# Nanobody replacements at the interface with a myb/SANT-like protein

The target was myb/SANT-like DNA-binding domain-containing protein 1 from Tephritidae.

Target sequence: MDAGKEKRKKRSQWHKEEVDLLLDLWEEKLPQLRGCKRNSHVYADMAVEMATRGFVFSANEIQVKIHNLTNKYRDEKKIVGPSGGTPSAWGHYNKVHQILGATSPLTWKQ

Starting nanobody, numbered sequentially along its chain: EVQLVESGGGLVQAGGSLRLSCVASGINIEDNQLAWYRQPPGNERDWVATIYEDLTYYADSVKGRFTVSRDNAKNTLYLQMNSLEPEDTATYYCWDRDNNIWGQGTLVTVSS

The predicted pose of the binder on its target:
Amino acid sequence: MDAGKEKRKKRSQWHKEEVDLLLDLWEEKLPQLRGCKRNSHVYADMAVEMATRGFVFSANEIQVKIHNLTNKYRDEKKIVGPSGGTPSAWGHYNKVHQILGATSPLTWKQ
Amino acid sequence: EVQLVESGGGLVQAGGSLRLSCVASGINIEDNQLAWYRQPPGNERDWVATIYEDLTYYADSVKGRFTVSRDNAKNTLYLQMNSLEPEDTATYYCWDRDNNIWGQGTLVTVSS
Repeated sequence: MDAGKEKRKKRSQWHKEEVDLLLDLWEEKLPQLRGCKRNSHVYADMAVEMATRGFVFSANEIQVKIHNLTNKYRDEKKIVGPSGGTPSAWGHYNKVHQILGATSPLTWKQ
Repeated sequence: EVQLVESGGGLVQAGGSLRLSCVASGINIEDNQLAWYRQPPGNERDWVATIYEDLTYYADSVKGRFTVSRDNAKNTLYLQMNSLEPEDTATYYCWDRDNNIWGQGTLVTVSS
């Protein structure tokens, strides 16, 4: 739902090291993202942690990237899941599957 | 030709200061996310400082001693390094994150 997005100066794609760190942070923060009614502060925390490693993104850019990774994973899962014999060509598939593919309910107190 | 060229490195005694420059040509670095990295001899490249939308960020090891800045009119990124220590010895690189372009580096040697 992207009505009226402010035009942003073109930015390059996320570099591999930036995505790698984002995926680690996403896995770490996943319980907070699932457990919070409002989760904008979780994305802001991720932005701060990334910045301490030299990778500067806004909380919104983080949220958008995670949304796009989730959608990409869902599309790739349709290709991989039925056959099991067609591995994904997407280099982040296994890590995103590790984050999103667990079907177990949360076992932590909420 | 598109390139980033660092300069200002050299030999300096501990406690001294240096100012590094990174001049861009063939590209415009205005409003880009820009960074300094360094590679100590025999080690991996380490992040030093980043500037983006006039905000600055620093590795803990350099906070209070190093200042990153830029001059968009001169298409140039700077690193002011004060209170230099021998562990600051490294080849320093500038990086334009948004164009994914690295400079070739300038060597800084800090003697005790």

All structures and binding outcomes described here were computed, and none was measured.

## CDR2 and the opposing CDR1 and CDR3 contacts

The first design, Tyr57→His/Asn100→Asp, ranked about level with the starting nanobody, which remained the reference. In CDR2, Tyr57 had rested against target Ala51 and Val56, whereas the smaller histidine reached only Ala51. Binder position 100, in CDR3, touched target His15 with either side chain.

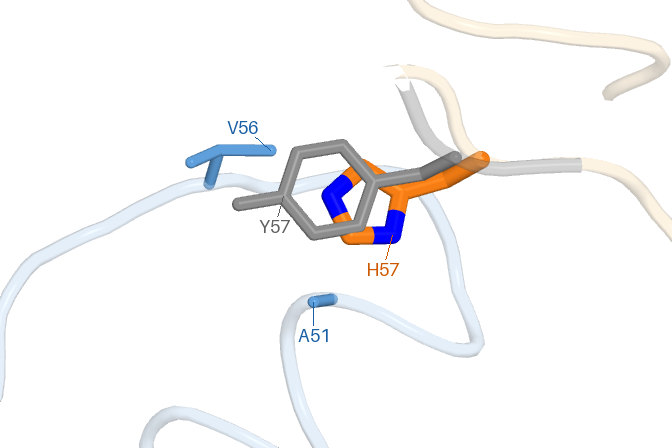
Tyr57→His beside target Ala51 and Val56, with the old side chain gray, the new one orange and target residues blue. Throughout, dashed lines are the polar contacts of just the one model drawn; some don't hold up in repeat predictions, and the text doesn't count them.

Gln33→Leu/Arg97→Lys ranked worse. In CDR1, Gln33 had hydrogen-bonded to the backbone of target Val56, while Arg97 in CDR3 had bonded to target Ser12 and His15 and formed a salt bridge with Glu18. The variant could not be placed reliably. Either replacement may have been responsible, since leucine's side chain cannot hydrogen-bond and lysine lacks arginine's broad guanidinium group.

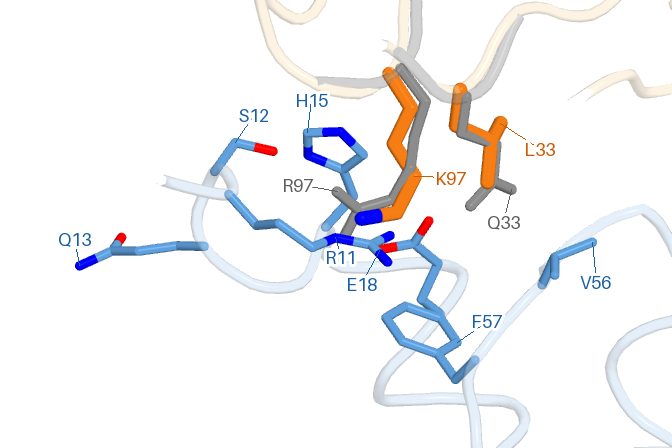
Gln33→Leu/Arg97→Lys overlaid on the reference pose, near target Ser12, His15, Glu18 and Val56.

Asn28→Thr/Asn32→Asp/Asn100→Asp brought a large predicted gain and became the reference. Thr28 made no lasting contact, Asp32 came just within reach of target Lys7, and Asp100 stayed against target His15. Binder Thr50 and Arg97 gained hydrogen bonds to the backbones of target Gly54 and Arg11, respectively. The added negative charge plausibly suited the target's basic N-terminal segment, although no single replacement could be credited.

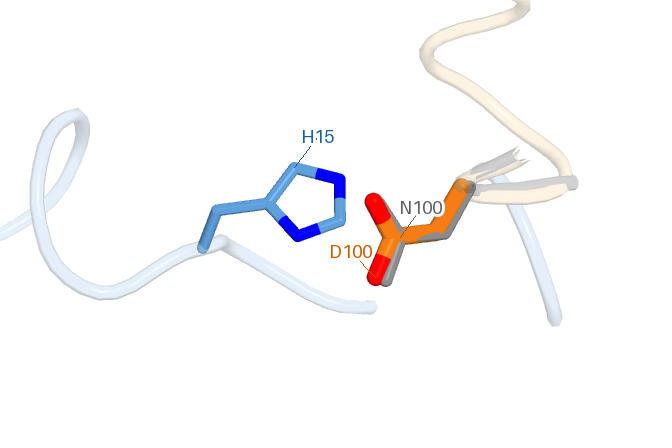
Asn100→Asp beside target His15, with the earlier binder overlaid on the new pose.

With Arg97→Glu/Asp98→Ser, the modelled interaction became much weaker. In the reference, these CDR3 residues had formed salt bridges with target Glu18 and Arg11, respectively, but the variant had no dependable binding mode. Glutamate would be expected to repel target Glu18, and serine offered no charge to pair with Arg11.

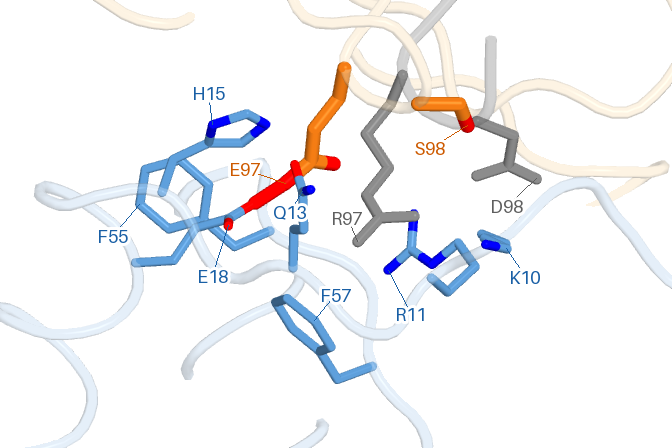
Arg97→Glu/Asp98→Ser near target Arg11, His15, Glu18 and Phe57.

Predicted affinity decreased sharply with Asp31→Pro/Tyr52→Leu. The backbone of Asp31 in CDR1 had hydrogen-bonded to target Lys7, a contact that proline did not keep. Tyr52 in CDR2 had bonded to target Arg11 and lain against both Arg11 and Val56, whereas leucine only grazed Arg11. The binder also shifted, perhaps because of a more constrained loop, the missing phenol ring, or both.

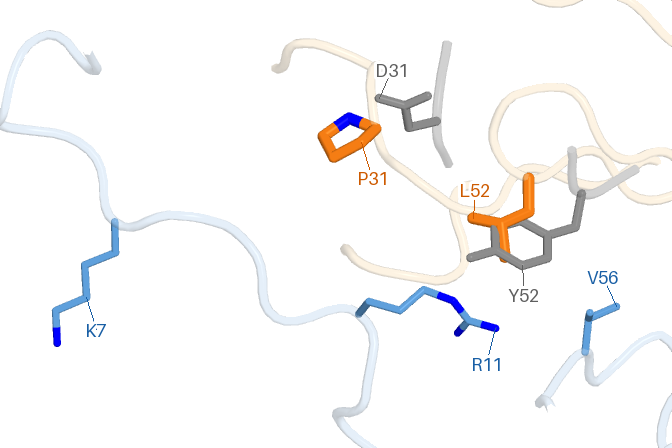
Asp31→Pro/Tyr52→Leu with target Lys7, Arg11 and Val56.

## The target's Val56 patch and basic N-terminal segment

Leu55→Ser/Tyr57→His improved the modelled interface, and both replacements were carried forward. In CDR2, Leu55 had made no persistent contact, while serine lightly touched target Val56. His57 lay against target Ala51 and Val56 as tyrosine had. These small differences did not clearly explain the gain.

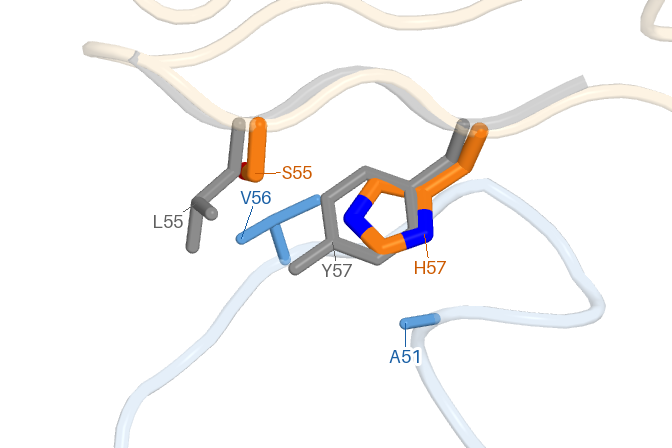
Leu55→Ser/Tyr57→His beside target Ala51 and Val56.

Ser55→Arg/Asp98→Ile produced a large predicted loss. Arg55 brought a positive charge close to target Arg11, while Ile98 lay along target Lys7, Lys10 and Arg11 without aspartate's salt bridge. Binder Asp32 also lost its salt bridge to target Lys7, and binder Gln33 its hold on target Val56. Both replacements made the binder more positive, which probably suited this basic surface poorly.

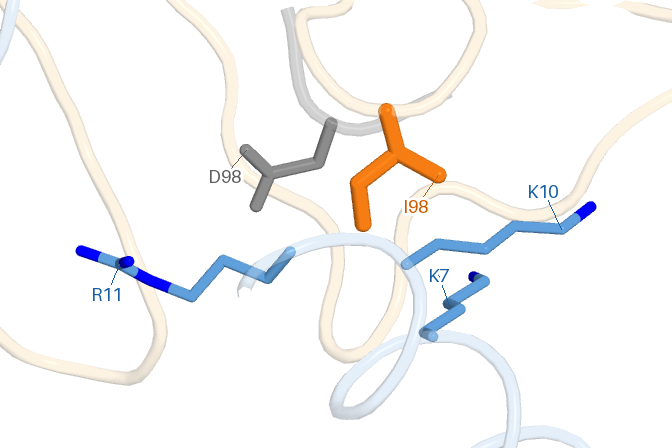
Asp98→Ile with target Lys7, Lys10 and Arg11.

The CDR1 design Thr28→Tyr/Asp31→Asn/Asp32→Gly ranked far worse. Tyr28 reached target Asp2, Lys5 and Glu6, and binder Asp96 and Asp98 gained salt bridges with target Arg8. However, the pairing of binder Asp32 with target Lys7 disappeared, as did the bond from binder Arg97 to the target Arg11 backbone. The new contacts apparently did not compensate for these losses.

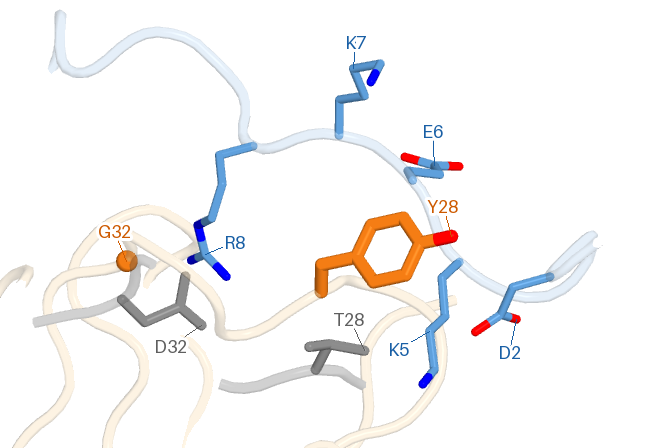
Thr28→Tyr/Asp32→Gly with target Asp2, Lys5, Glu6, Lys7 and Arg8.

Ile29→Leu/Asp31→Gly left predicted affinity essentially unchanged, and the reference was kept. Neither side chain at binder position 29 engaged the target steadily, and Asp31 had only brushed target Lys7 in this reference. The salt bridge between binder Asp98 and target Arg11 was also lost, suggesting that it was dispensable here.

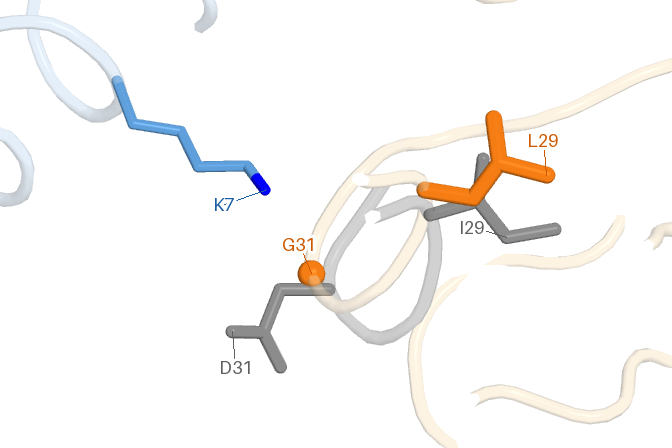
Ile29→Leu/Asp31→Gly with target Lys7.

## The surfaces around target Glu18 and Gly54

The modelled interface deteriorated greatly with Asp31→Gly/Arg97→Tyr. Arg97 had bonded to the backbone of target Arg11 and Gln13, rested on His15 and Phe57, and paired with Glu18. No reliable complex was obtained for the variant. Because Gly31 had been tolerated in the preceding design, the uncharged tyrosine was the likelier cause.

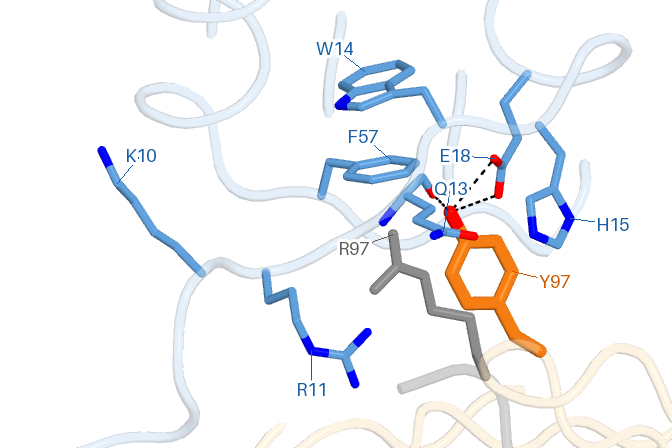
Arg97→Tyr among target Arg11, Gln13, His15, Glu18 and Phe57.

Asp31→Gly/His57→Tyr ranked on a par with the reference and was not adopted. Glycine again gave up a marginal contact with target Lys7, and tyrosine covered target Ala51 and Val56 just as histidine had. The two rings appeared interchangeable, hinting that the earlier CDR2 gain owed more to binder Ser55.

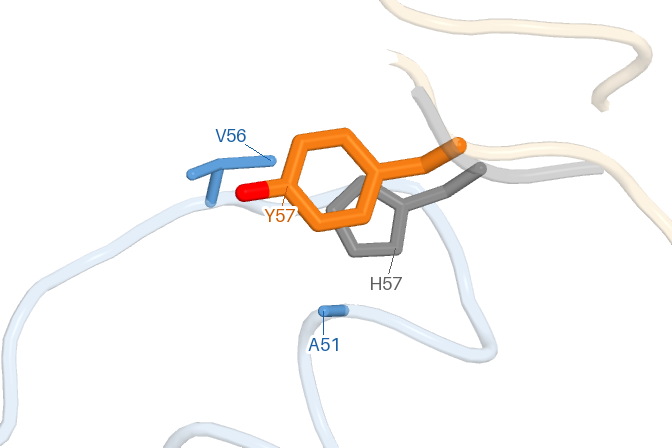
His57→Tyr beside target Ala51 and Val56.

A large predicted loss followed Thr50→Leu/Arg97→Asp. The binder's position became uncertain, so new contacts could not be assigned. In CDR2, leucine lacked the hydroxyl of Thr50, which had bonded to the backbone of target Gly54. Aspartate reversed the charge that had complemented target Glu18, and either change could have contributed.

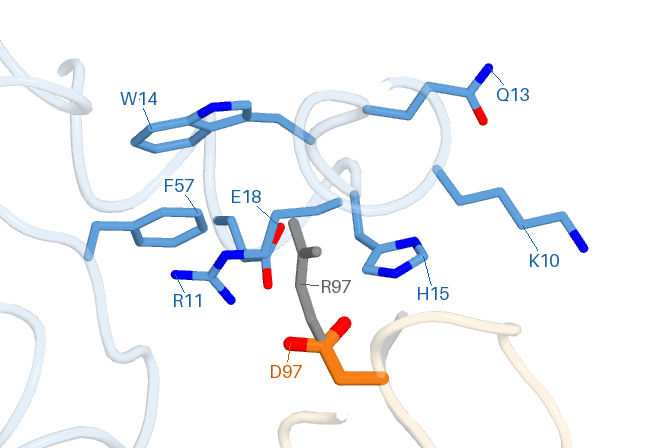
Arg97→Asp overlaid on the reference pose, near target Gln13, His15, Glu18 and Phe57.

Asp32→Leu/Arg97→Ser/Asp98→Tyr made the modelled interaction far weaker. The original residues had formed salt bridges with target Lys7, Glu18 and Arg11, respectively. With all of them neutral, no convincing binding geometry emerged, consistent with an interface that relied on matched charges.

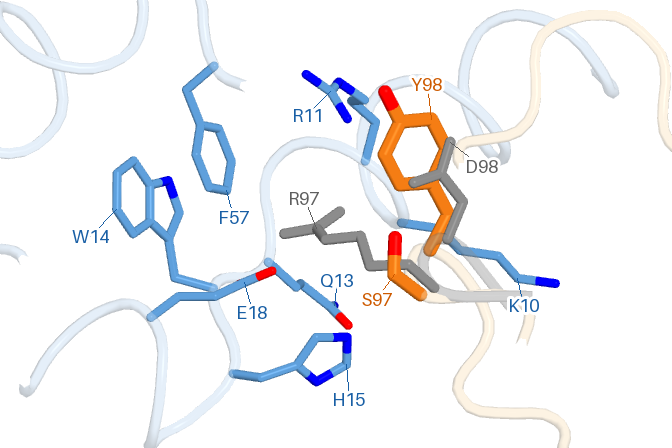
Arg97→Ser/Asp98→Tyr overlaid on the reference pose, near target Lys10, Arg11, His15 and Glu18.

## CDR2 against target Val56 and Arg11

Predicted affinity increased with Ser55→Thr/His57→Val, which became the reference. Threonine, with its extra methyl group, settled against target Val56 where serine had only skimmed it. Val57 made lighter contact than histidine, brushing target Ala51, Gly54 and Val56. Closer nonpolar contact at binder position 55 may have supplied the gain, but the replacements were not tested separately.

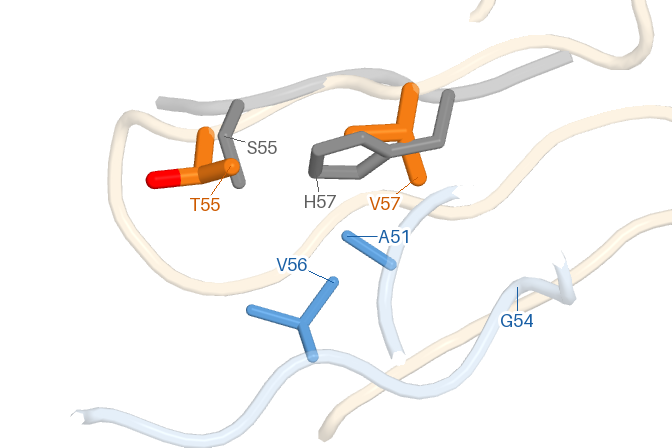
Ser55→Thr/His57→Val with target Ala51, Gly54 and Val56.

Tyr52→Phe/Arg97→Gly ranked much worse. The variant's orientation on the target was unresolved. Phenylalanine kept the ring but lacked the hydroxyl for bonding to target Arg11, while glycine removed the whole side chain that had reached target Glu18. The result resembled those of other designs lacking Arg97, so the hydroxyl's own value remained unknown.

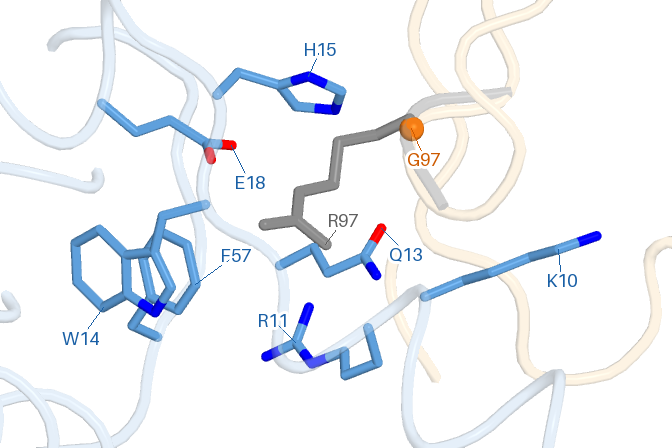
Arg97→Gly overlaid on the reference pose, near target Arg11, His15, Glu18 and Phe57.

With Thr28→Val/Tyr52→Trp/Asp100→Asn, the modelled interface deteriorated sharply. Trp52 still lay against target Arg11 and Val56 but lost the hydrogen bond to Arg11. Val28 lost a faint contact with target Lys7, and Asn100 stayed on target His15. Binder Thr55 left target Val56, and binder Arg97 lost its bond to the target Arg11 backbone. The bulkier ring may have disturbed these contacts, though the loss of negative charge could also have mattered.

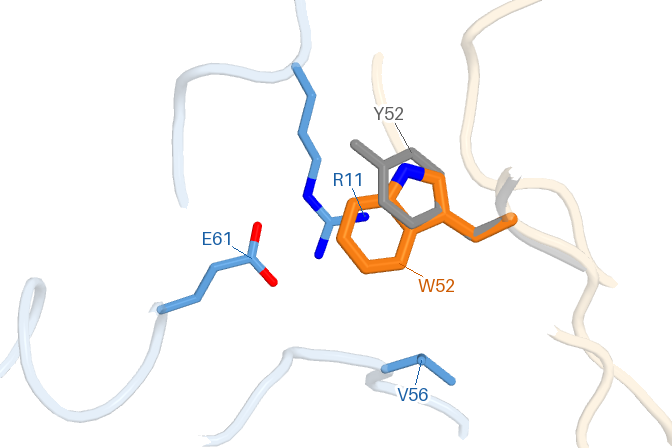
Tyr52→Trp near target Arg11, Val56 and Glu61, with the earlier binder overlaid on the new pose.

## The interface as a whole

The best design carried Asn28→Thr/Asn32→Asp/Leu55→Thr/Tyr57→Val/Asn100→Asp. It ranked far better than the starting nanobody, and its interface was predicted with confidence.

Final sequence: EVQLVESGGGLVQAGGSLRLSCVASGITIEDDQLAWYRQPPGNERDWVATIYEDTTVYADSVKGRFTVSRDNAKNTLYLQMNSLEPEDTATYYCWDRDNDIWGQGTLVTVSS

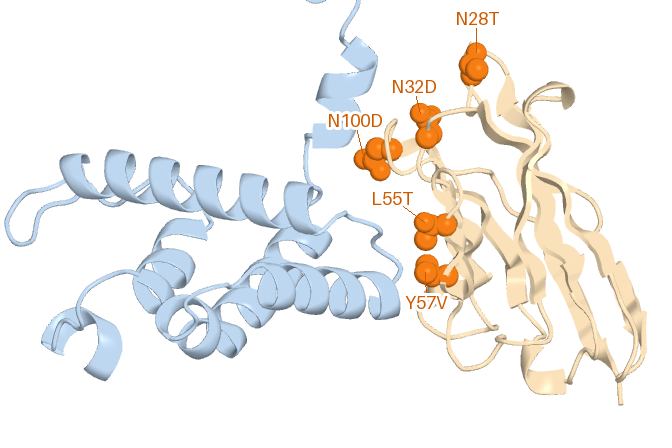
The final complex, with the target pale blue, the binder pale orange and side chains that differ from the start as orange spheres.

The predictions most consistently favored arginine at binder position 97, where it joined target Glu18, His15, Phe57 and the nearby backbone. Every design that replaced it fared worse, even with lysine, although each carried other replacements too. They also favored acidic residues facing the target's basic segment, with binder Asp32 at Lys7 and binder Asp98 at Arg11, though the latter formed no salt bridge in the final complex. Binder Asn99 bonded to target Lys10, and binder Trp95 and Asp100 rested on target His15.

Along target residues 52–56, the favored binder combined close packing, including framework Trp47, with polar Gln33 and Thr50 bonding to the target backbone. It kept Tyr52, spanning target Arg11 and Val56, and had compact side chains at positions 55 and 57. Binder positions 29 and 31 tolerated leucine and glycine, respectively. With the caution that replacements came in groups, the predictions argued against adding positive charge near target Arg11, removing Asp32 or Asp98 from the binder, or exchanging its Tyr52 for leucine or tryptophan.